A nanobody against a Cetobacterium fimbrial protein

The starting design was a 124-residue nanobody, modelled with CDR3 lying along a strand of its target, a fimbrial protein from an unclassified Cetobacterium, and CDR2 touching nearby. The target sequence may be a single domain of that protein.

Target: MKNKILILAILSSLISFSKDINTSNHDMNITAQVIKPLAITNSGDINFGKVIQGTTATAADNHFLISGEPKQNIKIDINGSNMNSFSKTVTLTHDKLKTKTLDVKLTNVSHDGNDTKLDEDGKFKYKFDASVSPTTLTEPGLYSGILSVKVTFN

Starting nanobody: QVQLQESGGGLVQAGGSLRLSCATSTHTISKYVMAWFRQAPGKEREFVAVLSSSSTTTDYANSVKNRFTISRDNAKNTVYLQMNSLKPEDTAVYYCAARKGRYIYTFPEGFDNWGQGTQVTVSS

Here is the predicted structure of the unmutated complex.
Amino acid sequence: MKNKILILAILSSLISFSKDINTSNHDMNITAQVIKPLAITNSGDINFGKVIQGTTATAADNHFLISGEPKQNIKIDINGSNMNSFSKTVTLTHDKLKTKTLDVKLTNVSHDGNDTKLDEDGKFKYKFDASVSPTTLTEPGLYSGILSVKVTFN
Amino acid sequence: QVQLQESGGGLVQAGGSLRLSCATSTHTISKYVMAWFRQAPGKEREFVAVLSSSSTTTDYANSVKNRFTISRDNAKNTVYLQMNSLKPEDTAVYYCAARKGRYIYTFPEGFDNWGQGTQVTVSS
Repeated sequence: MKNKILILAILSSLISFSKDINTSNHDMNITAQVIKPLAITNSGDINFGKVIQGTTATAADNHFLISGEPKQNIKIDINGSNMNSFSKTVTLTHDKLKTKTLDVKLTNVSHDGNDTKLDEDGKFKYKFDASVSPTTLTEPGLYSGILSVKVTFN
Repeated sequence: QVQLQESGGGLVQAGGSLRLSCATSTHTISKYVMAWFRQAPGKEREFVAVLSSSSTTTDYANSVKNRFTISRDNAKNTVYLQMNSLKPEDTAVYYCAARKGRYIYTFPEGFDNWGQGTQVTVSS
């Protein structure tokens, strides 16, 4: 009788161990970092109005402002060139005589912040003046062009 | 509508210095582009110097670069022209001009407010 009770007790323990080894789990970690989007604003369009041949007009205190995730690494292109290689010249085209051009020079150029990384507030600001100096021979008429700014994550 | 009054003109020997002032009691100049022009006898009014409303941008006629300095004191509502190393060819009536906004021009038609002028005479 004592040997039958001992055999049953051993079998109950083996059954319990069997249930434990039939269980398995493995965790898959899933993470995401949510960040603010890049955005660009500026001081508005530049319209010199009427500029007399042989004189200069300057639009003072222009800027563009990049906003986004604080400390985000960025790359800034201006008119298709990296900002540091940008010629600081915008070519305007005559509206009727498409071979006639007039250059606008960016002067007094500076910036607040680092040109490769947004600051603690998620900002970068590029500041400039813009000057146009038609000669006495510059073809009269309306000239237009664009200053195109592109920012990407880097 | 901005009433501008120039002062500080006079007679000076070549190589000397003068400081012109232009003040207004009618408006605050902090939003204005401020400029100096001059007119010699028998000549047209010519550009001398201009200062942006923020005071961050200046331009000068080539004939006065490195000799003349435009500045402002917004608290005194006054713009200045410091003229150093004066030459006989600097002899003219000097006019203060103003335009509201951020556009700077180097021609008289770009300005809609003018002072009455102050005479500067540089003797050899």

Numbering is sequential along each chain and follows no antibody scheme. All structures were computed, and every outcome rests on a model's score for the interface, untested by experiment.

In CDR3, the binder's R102, I104 and T106 paired backbone to backbone with the target's A60, T58 and T56, much as neighbouring strands do in a sheet. The binder's Y103, Y105 and F107 rested on the adjoining surface. From CDR2, S54 and T56 hydrogen-bonded to the target's D61, and T57 to its D129. Each candidate carried a mutation in the binder and was compared with the template, the best design up to that point.

1. T56L left predicted affinity about the same. The binder's threonine had hydrogen-bonded to the target's D61 and, through backbone, to its N108, whereas leucine only grazed them. Those bonds therefore seemed dispensable, although leucine offered no advantage and the template stayed.

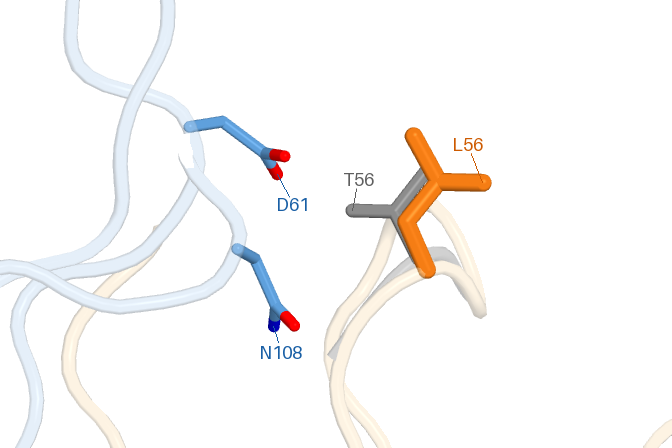
T56L beside the target's D61 and N108, with the old side chain gray, the new one orange and target residues blue. In every panel, a dashed line is a polar contact in that particular model; only those that persist from model to model count as bonds in the text.

2. T57V was inferior by the score. The binder's T57 had packed against the target's D129 and hydrogen-bonded to it, and with valine the model could not place the nanobody reliably. Valine has nearly the shape of threonine but a methyl in place of the hydroxyl, which suggests that the acidic residue favored a hydrogen-bond donor.

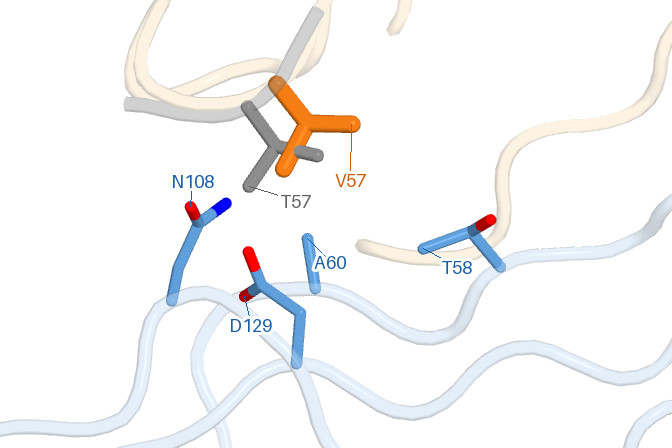
T57V with the target's T58, A60, N108 and D129.

3. Y103V brought a large predicted loss. The tyrosine had lain against the target's N47, F48 and A59 and hydrogen-bonded to the backbone of N47. The mutant's position on the target was uncertain. Valine was probably too short to cover this patch, and its side chain cannot hydrogen-bond.

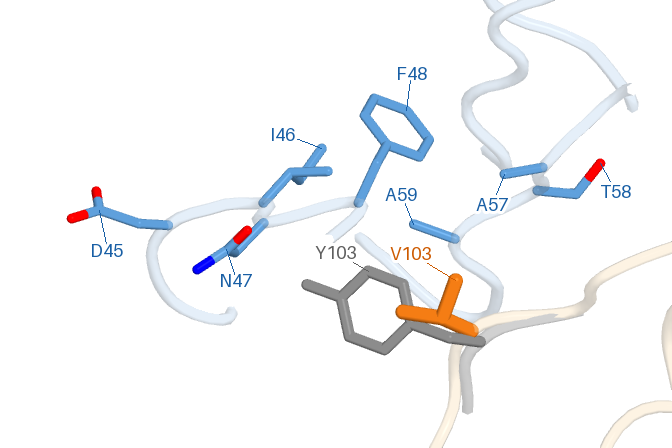
Y103V at the target's D45 to F48 and A57 to A59.

4. With T106I, the modelled interaction became much weaker. Besides pairing main chains with the target's T56, the binder's T106 had made a side-chain hydrogen bond to that residue's backbone. No dependable complex emerged with isoleucine, which lacks the hydroxyl and adds bulk. Either difference could have upset the close approach of the chains.

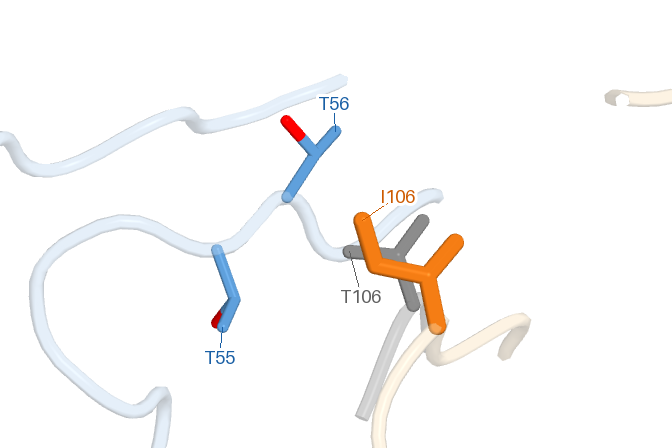
T106I next to the target's T55 and T56.

5. T57R made predicted affinity fall sharply. Arginine might have been expected to form a salt bridge with the target's D129, but threonine's close contact gave way to an unresolved binding arrangement. The long side chain may not have fitted where a short one already reached the acid.

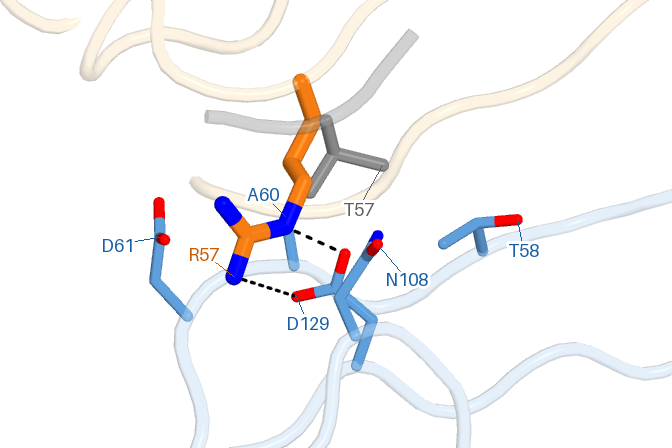
T57R among the target's T58, A60, D61, N108 and D129.

6. T56G was far inferior by the score, and the model settled on no convincing placement. Loss of threonine's bonds to the target's D61 and N108 could hardly be the whole explanation, since leucine had given them up without penalty. Glycine, having no side chain, may instead have left CDR2 too flexible.

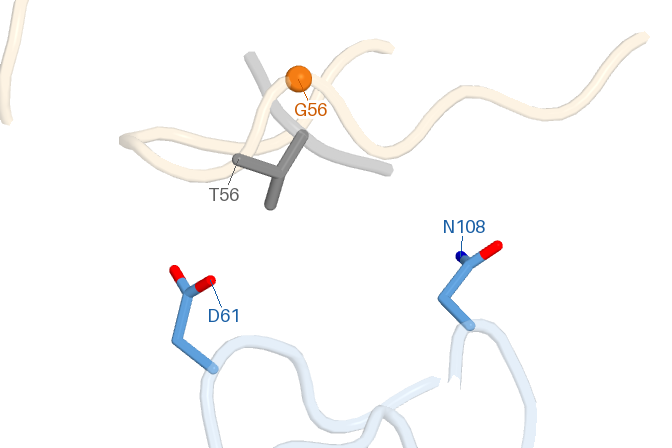
T56G near the target's D61 and N108.

7. F107S produced a predicted gain and became the template. Phenylalanine had packed against the target's V51, I52 and T55, while serine touched only T55. Elsewhere, the binder's R102 lost its hydrogen bond to the backbone of the target's D45. These reduced contacts did not explain the gain, though a smaller residue may have let CDR3 settle more comfortably against the target loop.

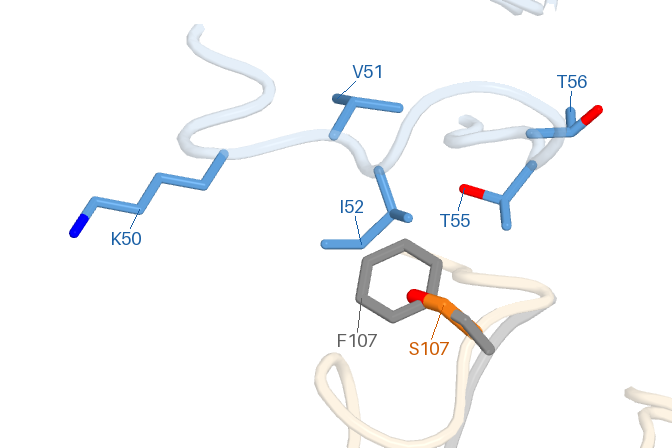
F107S with the target's K50, V51, I52, T55 and T56.

8. T57I weakened the modelled interaction relative to the new template. Isoleucine packed against the target's A60 and D129 but could not keep threonine's hydrogen bond to D129. The binder's S54 and T56 also lost their bonds to the target's D61, while its R102 regained the bond to the target's D45 backbone. As with valine, a nonpolar side chain seemed a poor partner for this acidic patch, and S107 remained the only mutation carried forward.

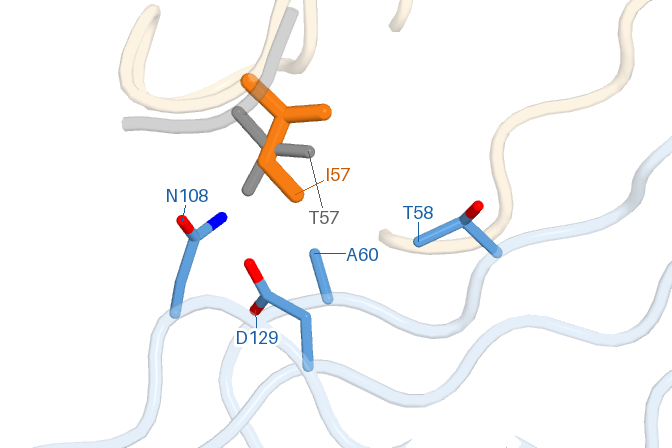
T57I beside the target's T58, A60, N108 and D129.

9. T57K caused a large predicted loss. Threonine had sat against the target's D129, whereas the lysine mutant could not be positioned with any certainty. Together with the arginine result, this suggested that opposite charge could not make up for excess length and the missing hydroxyl.

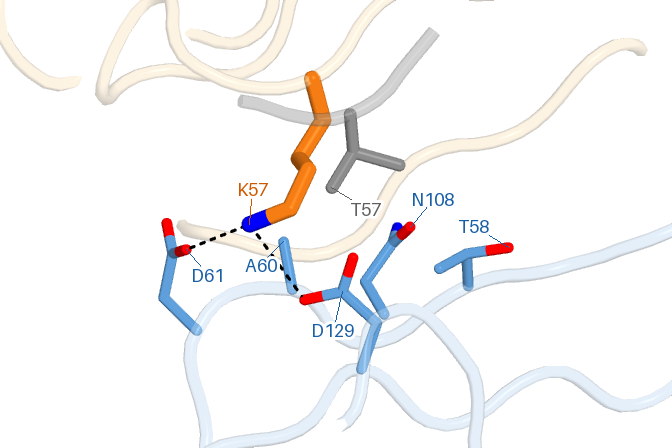
T57K among the target's T58, A60, D61, N108 and D129.

10. For Y105Q, predicted affinity fell steeply. The tyrosine had rested on the target's A57 and hydrogen-bonded to the backbone of its F48, and glutamine yielded no trustworthy model of the complex. Glutamine can also hydrogen-bond, so the likely deficit was the reach and flat, rigid packing surface of the ring.

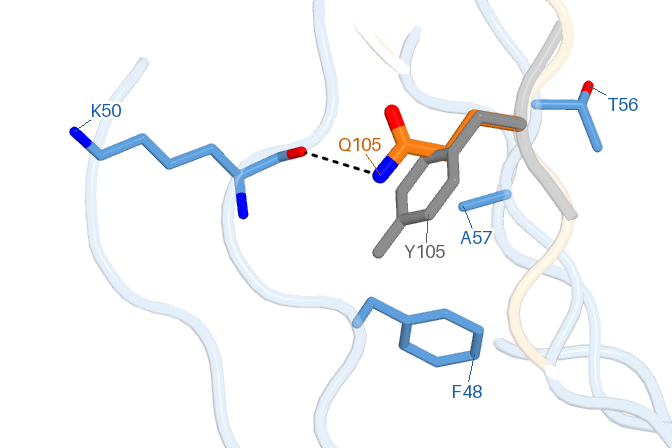
Y105Q with the target's F48, K50, T56 and A57.

11. S52Q left the modelled interaction far weaker. The binder's S52 had only brushed the target's A60, yet with glutamine the nanobody's placement became doubtful. So faint a contact explained little. The larger side chain may have crowded the target or distorted CDR2.

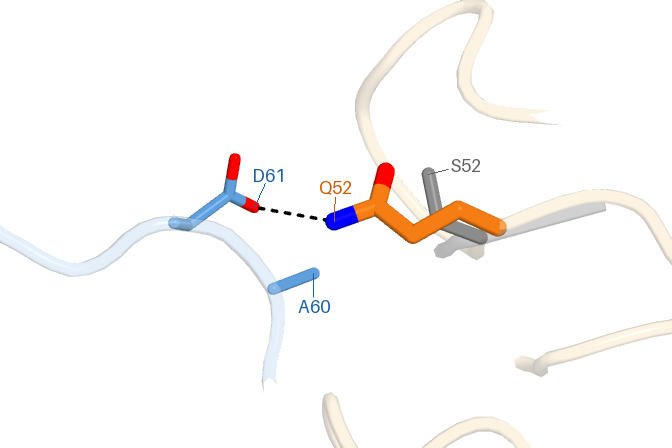
S52Q near the target's A60 and D61.

12. Y103T proved much inferior by the score and gave no reliable structure for the pair. Threonine retained a hydroxyl, but presumably held it too close to the main chain to reach the backbone of the target's N47, and had no ring to lay against F48 and A59. With both short replacements faring badly, the position appeared to need tyrosine's size.

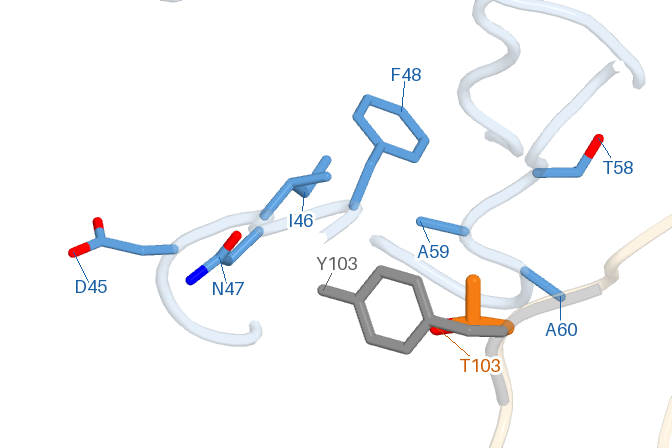
Y103T, laid onto the earlier design's pose, with the target's D45 to F48 and T58 to A60.

13. R102N lowered predicted affinity. Asparagine preserved the main-chain pairing with the target's A60, but lost the side-chain hydrogen bonds that arginine made in the template, to the A60 backbone and to the target's N62. The pairing alone was apparently not enough, and arginine's long reach and donor-rich tip seemed to add to it.

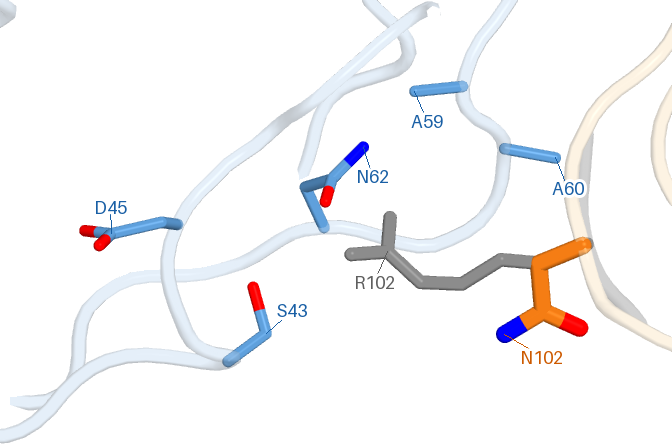
R102N with the target's S43, D45, A59, A60 and N62.

14. I104L strengthened the modelled interaction and joined S107 in the template. Leucine kept the backbone hydrogen bond to the target's T58 but gave up isoleucine's packing on it. Meanwhile, the binder's R102 recovered its bond to the target's D45 backbone, and its T106 came to pack against the target's T56. Moving the side-chain branch one carbon outward may have allowed the neighbours to seat better.

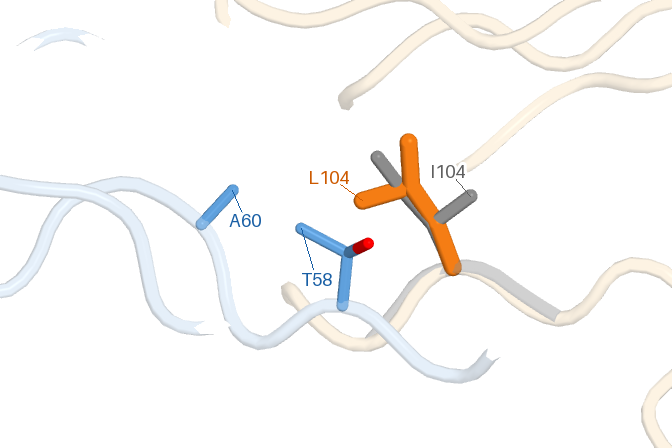
I104L next to the target's T58 and A60.

15. T56S made no appreciable difference to the score, and the template was retained. Serine hydrogen-bonded to the target's D61 just as threonine had, so the methyl group seemed unimportant. Of the replacements tried here, only glycine carried a predicted cost.

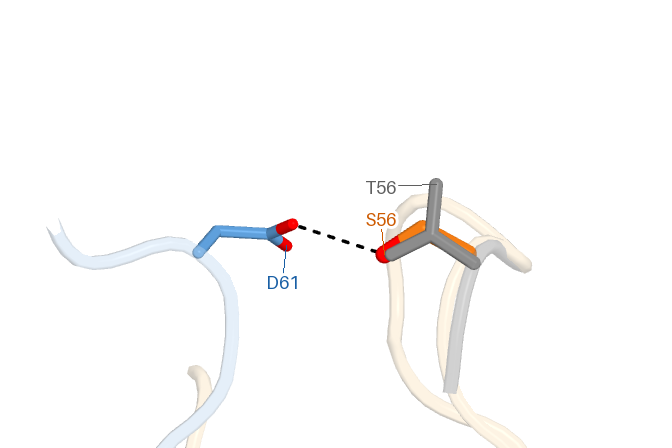
T56S beside the target's D61.

The best design overall was I104L+F107S. It was far superior to the start by the score, although its interface was predicted with only moderate confidence. It kept the backbone pairing and the tyrosine contacts, and the binder's E109 now packed against the target's I52.

Final nanobody: QVQLQESGGGLVQAGGSLRLSCATSTHTISKYVMAWFRQAPGKEREFVAVLSSSSTTTDYANSVKNRFTISRDNAKNTVYLQMNSLKPEDTAVYYCAARKGRYLYTSPEGFDNWGQGTQVTVSS

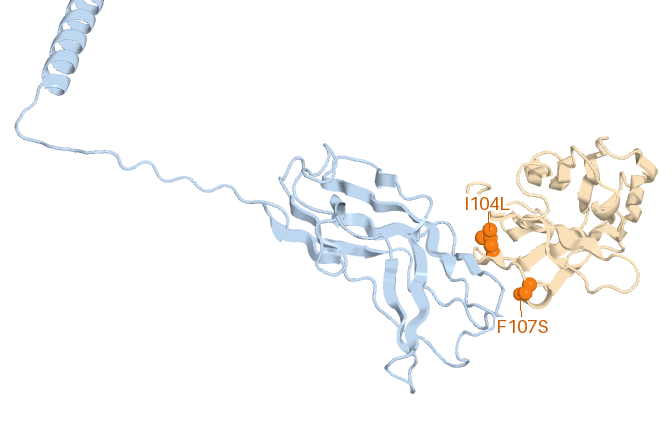
The final complex, with the target pale blue, the binder pale orange and the side chains that differ from the start as orange spheres.

For this target, the predictions favored a CDR3 paired with the backbone of the target's T56, T58 and A60 and held there by particular side chains. On the binder, these were tyrosines at 103 and 105 to cover the surface and bond to the target's N47 and F48 backbone, arginine at 102 to reach the target's N62 and nearby backbone, and a small hydroxyl-bearing threonine at 106. Leucine was preferred to isoleucine at 104 and serine to phenylalanine at 107, even though each made less direct contact.

In CDR2, the predictions favored threonine at 57 facing the target's D129 and a small serine at 52, while position 56 accepted threonine, serine or leucine. They argued against nonpolar or long basic residues at 57, glycine at 56, added bulk at 52 or 106, a shorter side chain at 102, and removal of either tyrosine ring.